# Editing a minibinder against a Bacteroidales GIY-YIG nuclease family protein

The target was a GIY-YIG nuclease family protein from Bacteroidales, possibly a single domain of it. Its site was mostly helical, a hydrophobic patch bordered by polar and charged side chains.

Target sequence: MKKNCWVYILRNESGEITIGFSVDMDEKFTEISMRKEKLYYLRPFEEPFDGLAHKHLLDSLSKDTINLLVRRNREQTEIYKEVFRKMQ

Starting 69-residue minibinder: MLEERFRRVLRRFRRIGITDEEAIEIFSNMSEEDVRKIVRWLRRELGFSTEEAREVVRALKEYVRRLQQ

Co-folded model of the target and the binder:
């Protein structure tokens, strides 16, 4: 699968959650790192429309449900984070 | 029909990368606010009316509840 765009979840220092969508995750990862935000979730998509639908679904979920999805995907998210770190 | 709507929701979740296990987690322990938000998402993504979306959410919640007994 081509990884053309990404859905992500990050948390700032005050614990506020942001769910986002990016077509340039290398650039986004650099920004997140510079702002010292914590990246909890990364999911790639080939089609932007599917990624946006996924992001909008996450926007509709409770914090408890988001936390469960983050936990279920933690191992894969850490693998993606390491890939982006090595490209810095 | 309700059964068709049920299948369309599960098919759309698969299309956008939500596994069956994740879908079960989504429909577990939903508050009324959670229902309203998911109903809005279903209307946008699948073109359901509000009543159609509420009916399929109720069916999915009951299905998940029975799986957890």
């Amino acid at each position: 699968m081509k990884k053309n765009c990404w859905v992500y979840i990050l948390r700032n220092e005050s614990g506020e959650i942001t769910i986002g969508f990016s077509v340039d995750m290398d650039e986004k990862f650099t920004e997140i790192s510079m702002r010292k935000e914590k990246l909890y979730y990364l999911r790639p998509f080939e089609e932007p429309f599917d990624g946006l639908a996924h992001k909008h679904l996450l926007d509709s979920l409770s914090k408890d449900t988001i936390n469960l999805l983050v936990r279920r995907n933690r191992e894969q998210t850490e693998i993606y984070k390491e890939v982006f770190r090595k490209m810095q | 029909m309700l059964e068709e709507r049920f299948r369309r929701v599960l098919r759309r979740f698969r299309r956008i990368g939500i596994t069956d296990e994740e879908a079960i987690e989504i429909f577990s322990n939903m508050s009324e606010e959670d229902v309203r938000k998911i109903v809005r998402w279903l209307r946008r993504e699948l073109g359901f009316s509000t009543e159609e979306a509420r009916e399929v959410v109720r069916a999915l919640k009951e299905y998940v509840r029975r799986l957890q007994q």

Target Ala53, Leu57, Leu61 and Leu69 offered nonpolar surface to the starting binder, while target Arg43, Asp50 and Arg72 formed salt bridges with it. Binding was never measured; all structures and outcomes were computed. Each step began from the best design so far, and edits were carried forward only where stated.

## Step 1: Glu45Met

Binder Glu45, in helix 3, lay against target Ala53. Replacing it with methionine was predicted to compromise binding severely. The variant could not be placed reliably on the target, suggesting that a flexible, nonpolar side chain suited this position poorly.

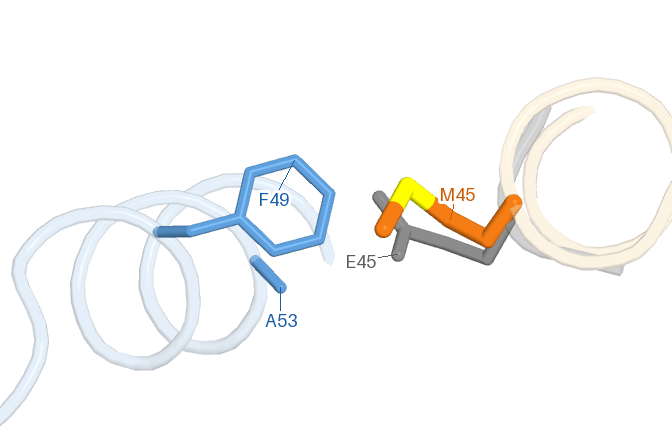
Glu45Met beside target Phe49 and Ala53, with the old side chain gray, the new one orange and target residues blue. Only one of the repeated predictions is pictured each time, with dashes for its possible hydrogen bonds; the description keeps to bonds found in a majority of the models.

## Step 2: Lys37Arg

Binder Lys37, in helix 3, rested on target Ser60. Versus the best design so far, the arginine variant was predicted to be the weaker binder. Arg37 kept both the charge and the contact, so the contacts did not explain the loss.

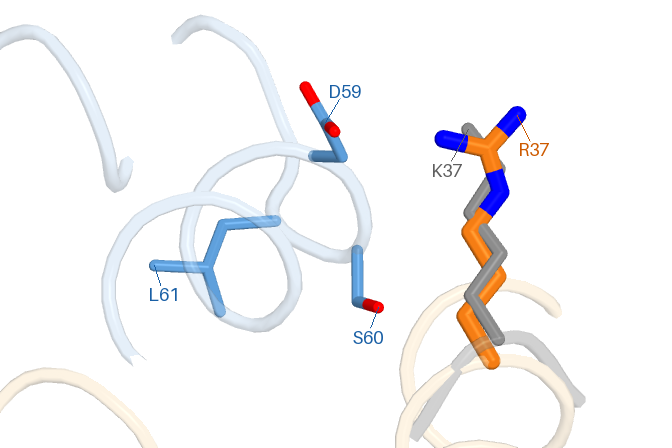
Lys37Arg beside target Asp59, Ser60 and Leu61.

## Step 3: Glu25Arg

Binder Glu25, in helix 2, formed a salt bridge with target Arg72. The modelled interface for Glu25Arg was far worse than that of the best design so far. No dependable pose emerged, plausibly because reversing the charge turned attraction to Arg72 into repulsion.

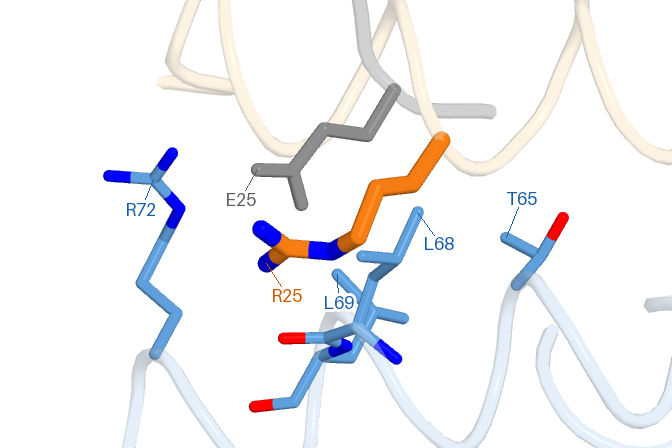
Glu25Arg with target Thr65, Leu68, Leu69 and Arg72.

## Step 4: Glu25Gln/Lys37Tyr/Trp41Asn

Binder Glu25 paired with target Arg72, and Lys37 met target Ser60. Trp41, in helix 3, covered target His56 and Leu57 and hydrogen-bonded to the Ala53 backbone. Glu25Gln/Lys37Tyr/Trp41Asn left the predicted hold far looser. The binder's placement became uncertain; losing the broad indole ring was a likely contributor, although no edit was isolated.

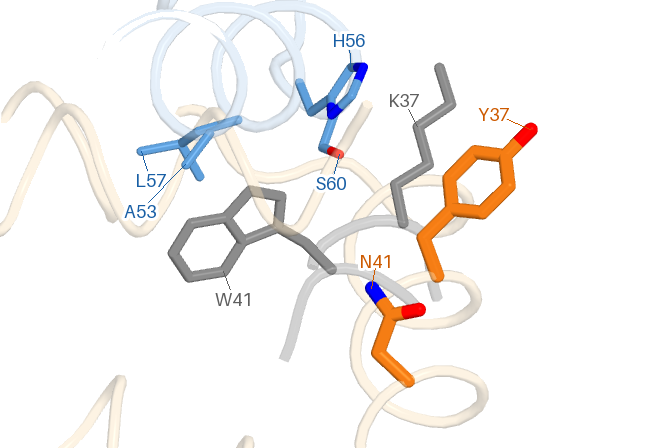
Trp41Asn and Lys37Tyr with target Ala53, His56, Leu57 and Ser60.

## Step 5: Glu25Lys/Lys37Arg

This pair again altered the binder's partners for target Arg72 and Ser60. Making Glu25Lys/Lys37Arg was expected to impair binding greatly. No convincing complex formed in the model. Lys37Arg alone had cost less, which again pointed to a positive charge at position 25 being unwelcome near Arg72.

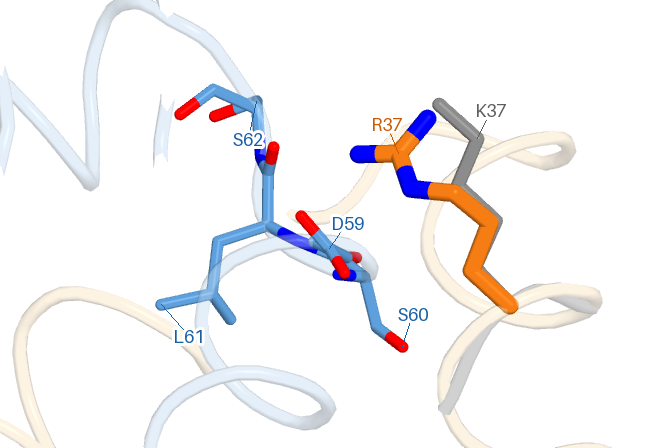
Lys37Arg with target Asp59, Ser60, Leu61 and Ser62.

## Step 6: Val35Ile/Lys37Arg/Glu45Gln

In binder helix 3, Val35 had no consistent target contact, while Lys37 and Glu45 met target Ser60 and Ala53, respectively. The triple variant was computed to bind more weakly than the best design so far. Ile35 gained no partner, Arg37 stayed on Ser60, and Gln45 only grazed Ala53. Because Lys37Arg was unfavorable alone, the effects of the other edits remained unclear.

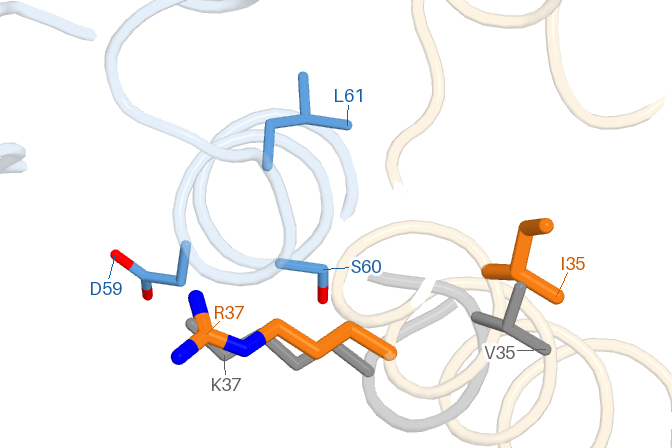
Lys37Arg and Val35Ile with target Asp59, Ser60 and Leu61.

## Step 7: Glu45His

Binder Glu45, whose only target partner was Ala53, became histidine. The predicted interface was better than that of the best design so far, and the edit was carried forward. His45 reached both target Ala53 and His56, while binder Glu22 stopped leaning on target Arg72. A compact, polar ring may have fitted beside His56 in a way that glutamate, glutamine and methionine could not.

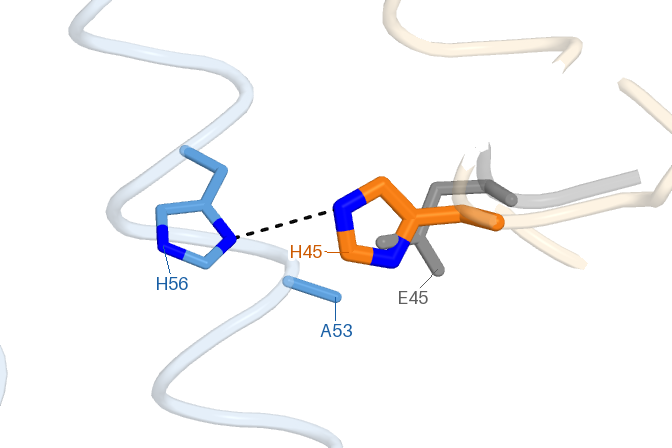
Glu45His beside target Ala53 and His56.

## Step 8: Glu22Asp/Ile38Arg

Binder Glu22, in helix 2, formed a salt bridge with target Arg43, touched Leu69 and hydrogen-bonded to Asn73. Ile38, in helix 3, skimmed target Leu57, Ser60 and Leu61. Glu22Asp/Ile38Arg loosened the modelled hold sharply. No reliable pose remained. Aspartate may have been too short for the polar network, or arginine may have brought charge too near the leucines.

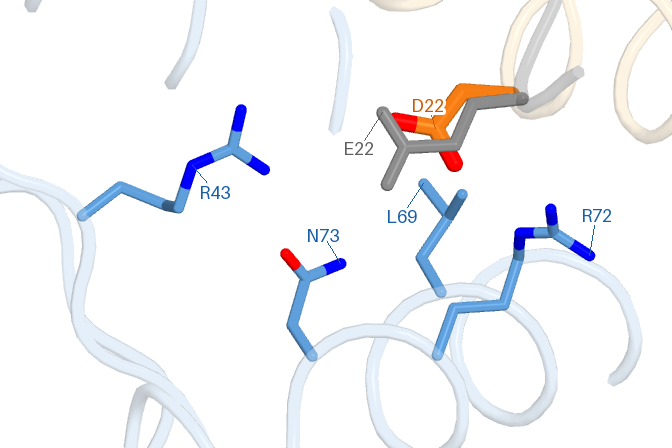
Glu22Asp with target Arg43, Leu69, Arg72 and Asn73.

## Step 9: Glu25Leu/Ala53Gly

By now binder Glu25 only brushed target Thr65, Leu68 and Arg72, and the binder's own Ala53, in helix 4, had no lasting target contact. Glu25Leu/Ala53Gly was predicted to improve binding, and both edits were kept. Leu25 settled against target Leu68, Gly53 remained without a partner, and binder Ile16 lost its packing against target His54. Leucine meeting leucine was a plausible source of the gain, though the glycine's share was not tested separately.

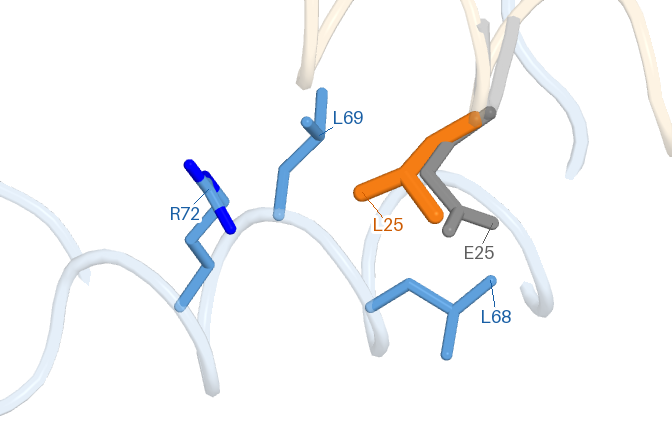
Glu25Leu beside target Leu68, Leu69 and Arg72.

## Step 10: Ile16Leu/Ile18Pro/Arg44Ser

Binder Ile16, in helix 1, sat among target Asp50, Ala53 and Leu57, its backbone hydrogen-bonded to His54. Ile18, in the following loop, contacted target His54 and Leu57, while Arg44, in helix 3, scarcely reached target His56. The triple variant was predicted to be a much weaker binder than the best design so far. Its position was unresolved. Altered branching at position 16 or a proline-constrained loop could each have disturbed the fit around Leu57.

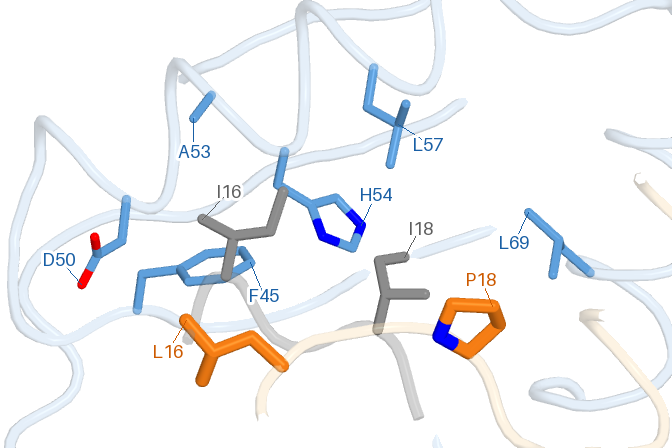
Ile16Leu and Ile18Pro with target Asp50, Ala53, His54 and Leu57.

## Step 11: Lys37His

Binder Lys37, still against target Ser60, became histidine. The computed interface was worse than that of the best design so far. His37 retained the Ser60 contact, as arginine had, leaving no evident structural reason for the decline.

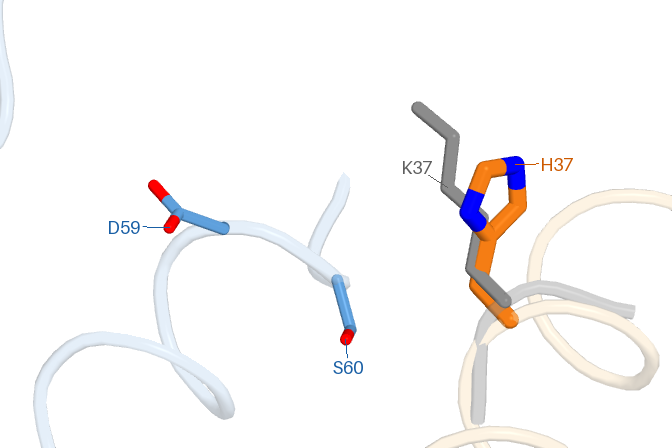
Lys37His beside target Asp59 and Ser60.

## Step 12: Asp34Glu

Binder Asp34, in helix 3, lightly touched target Ser60 and Ser62. Asp34Glu left the predicted hold about as it was and was not kept. Glu34 lay against target Leu61 and Ser62 and hydrogen-bonded to Thr65 and to the side chain and backbone of Ser62; binder Ile38 also settled onto target Ser60. The cost of desolvating and ordering a longer side chain may have offset these additions.

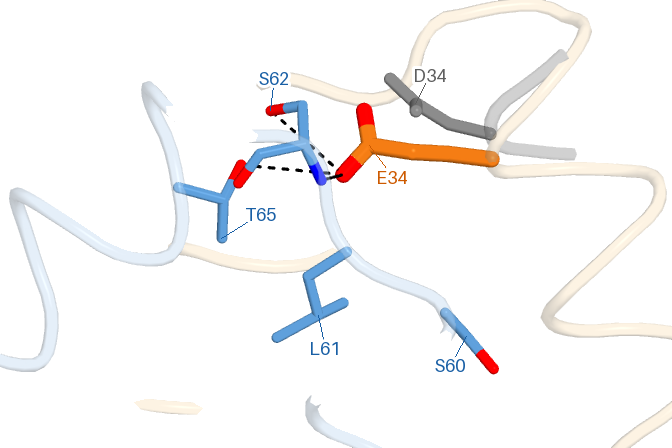
Asp34Glu beside target Ser60, Leu61, Ser62 and Thr65.

## Step 13: Ile16Arg/Trp41Phe

Binder Ile16 and Trp41 both pressed on target Leu57 and its neighbors. Ile16Arg/Trp41Phe was expected to compromise binding heavily. The model found no trustworthy arrangement. Arginine introduced charge at a largely nonpolar contact, and phenylalanine lacked the indole NH that could bond to the target Ala53 backbone; either might have been responsible.

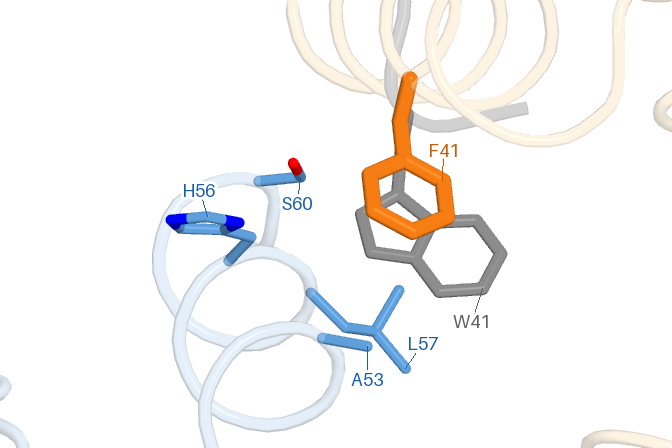
Trp41Phe with target Ala53, His56, Leu57 and Ser60.

## Step 14: Phe13Leu/Lys37Gly/Ile38Val

Binder Phe13, in helix 1, contacted target Leu57; Lys37 met target Ser60; and Ile38 grazed target Leu57, Ser60 and Leu61. Versus the best design so far, this variant was the stronger predicted binder, and all three edits were carried forward.

The smaller residues made only glancing contacts. Elsewhere, binder Glu21 gained a salt bridge to target Arg72, binder Ile16 and Leu25 gained packing against target His54 and Leu69, respectively, and binder Ile18 left His54. Reduced bulk may have let the helices seat more favorably, but no single edit could be credited.

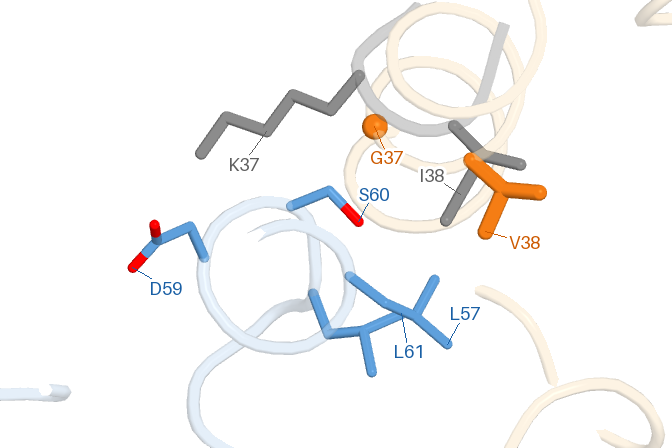
Ile38Val and Lys37Gly with target Leu57, Asp59, Ser60 and Leu61.

## Step 15: Ile16Val/Ser31Ala/Glu33Thr

Binder Ile16 now nestled among target Asp50, Ala53, His54 and Leu57. Binder Ser31, in a loop, skimmed target Ser62, on which Glu33 of helix 3 rested. The modelled interface for Ile16Val/Ser31Ala/Glu33Thr was far worse than that of the best design so far. No pose was well defined. Valine may have underfilled the space around position 16, although the edits near Ser62 could also have mattered.

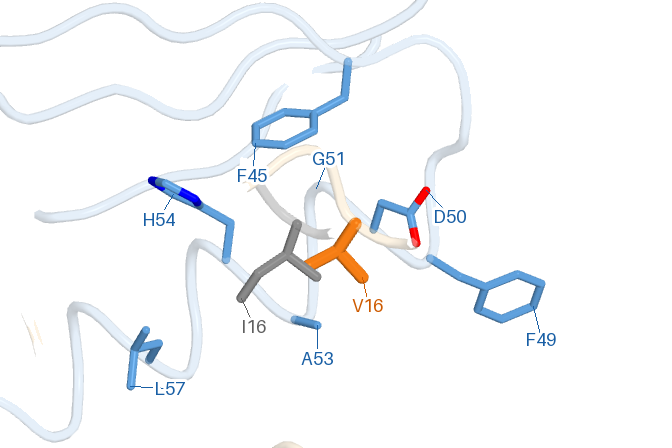
Ile16Val with target Asp50, Ala53, His54 and Leu57.

## Step 16: Ala23Leu/Leu25Glu/Gly37Arg

In binder helix 2, Ala23 had no regular target partner, while Leu25 contacted target Leu68, Leu69 and Arg72. Binder Gly37 just reached target Ser60. The three edits left the predicted hold far looser.

The binder adopted a different pose, with Leu23 brushing target Phe49 and Glu25 brushing target Phe21, Ser22 and Val23. Arg37 met target Pro48 and hydrogen-bonded to the Glu46 backbone, close to the like-charged target Lys3. Lost leucine packing and restored bulk at position 37 may together have disfavored the earlier pose.

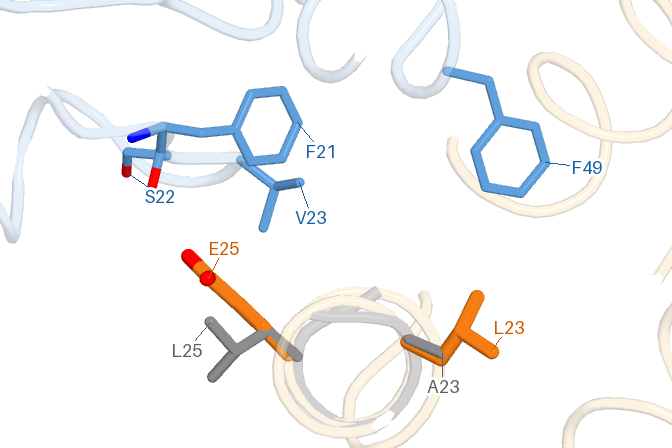
Leu25Glu and Ala23Leu with target Phe21, Ser22, Val23 and Phe49.

## Step 17: Glu21Trp/Glu33Arg/Arg44Gln

Binder Glu21, in helix 2, formed a salt bridge with target Arg72, while Glu33 and Arg44 lay on target Ser62 and His56. Glu21Trp/Glu33Arg/Arg44Gln was predicted to weaken binding. Trp21 leaned on Arg72, and Arg33 kept Ser62 while hydrogen-bonding to the target Ser60 backbone. Gln44 had no stable partner, and binder Leu25 lost target Leu68. The new contacts apparently did not repay the lost salt bridge and packing.

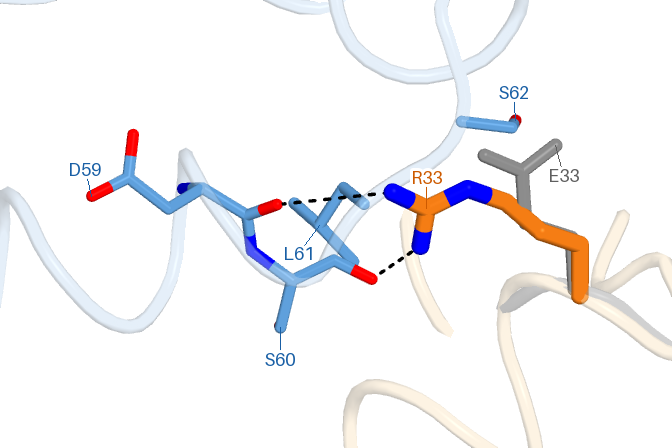
Glu33Arg beside target Asp59, Ser60, Leu61 and Ser62.

## Phe13Leu/Glu25Leu/Lys37Gly/Ile38Val/Glu45His/Ala53Gly

The best design overall arose in step 14 and included the edits from steps 7 and 9. Its interface was modelled with confidence, and it was predicted to bind far better than the starting design.

Final sequence: MLEERFRRVLRRLRRIGITDEEAILIFSNMSEEDVRGVVRWLRRHLGFSTEEGREVVRALKEYVRRLQQ

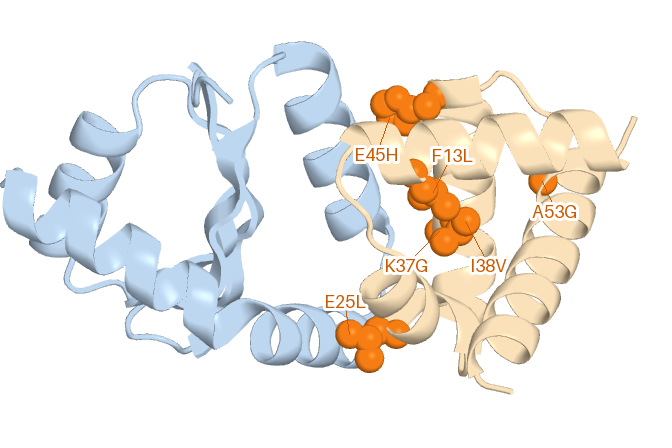
The whole final complex, with the target pale blue, the binder pale orange and side chains that differ from the start as orange spheres.

## What this target wants from a binder

The predictions favored a hydrophobic center of binder Ile16, Ile18 and Trp41 around target Leu57, extended by Leu25 and Ile26 over target Leu61, Leu68 and Leu69. Around it, binder Arg15, Glu21 and Glu22 complemented the charges of target Asp50, Arg72 and Arg43, respectively. Histidine was the preferred residue tried at binder position 45, joining Arg44 against target His56. Aspartate and glutamate served about equally at position 34, near target Ser62 and Thr65, and smaller residues at 13, 37 and 38 were favored as a set.

The predictions disfavored positive charge at binder position 25, methionine at 45, and arginine or histidine at 37. Every variant altering binder Ile16, Ile18, Glu22 or Trp41 fared far worse, so these seemed best preserved, although each was changed only alongside other edits.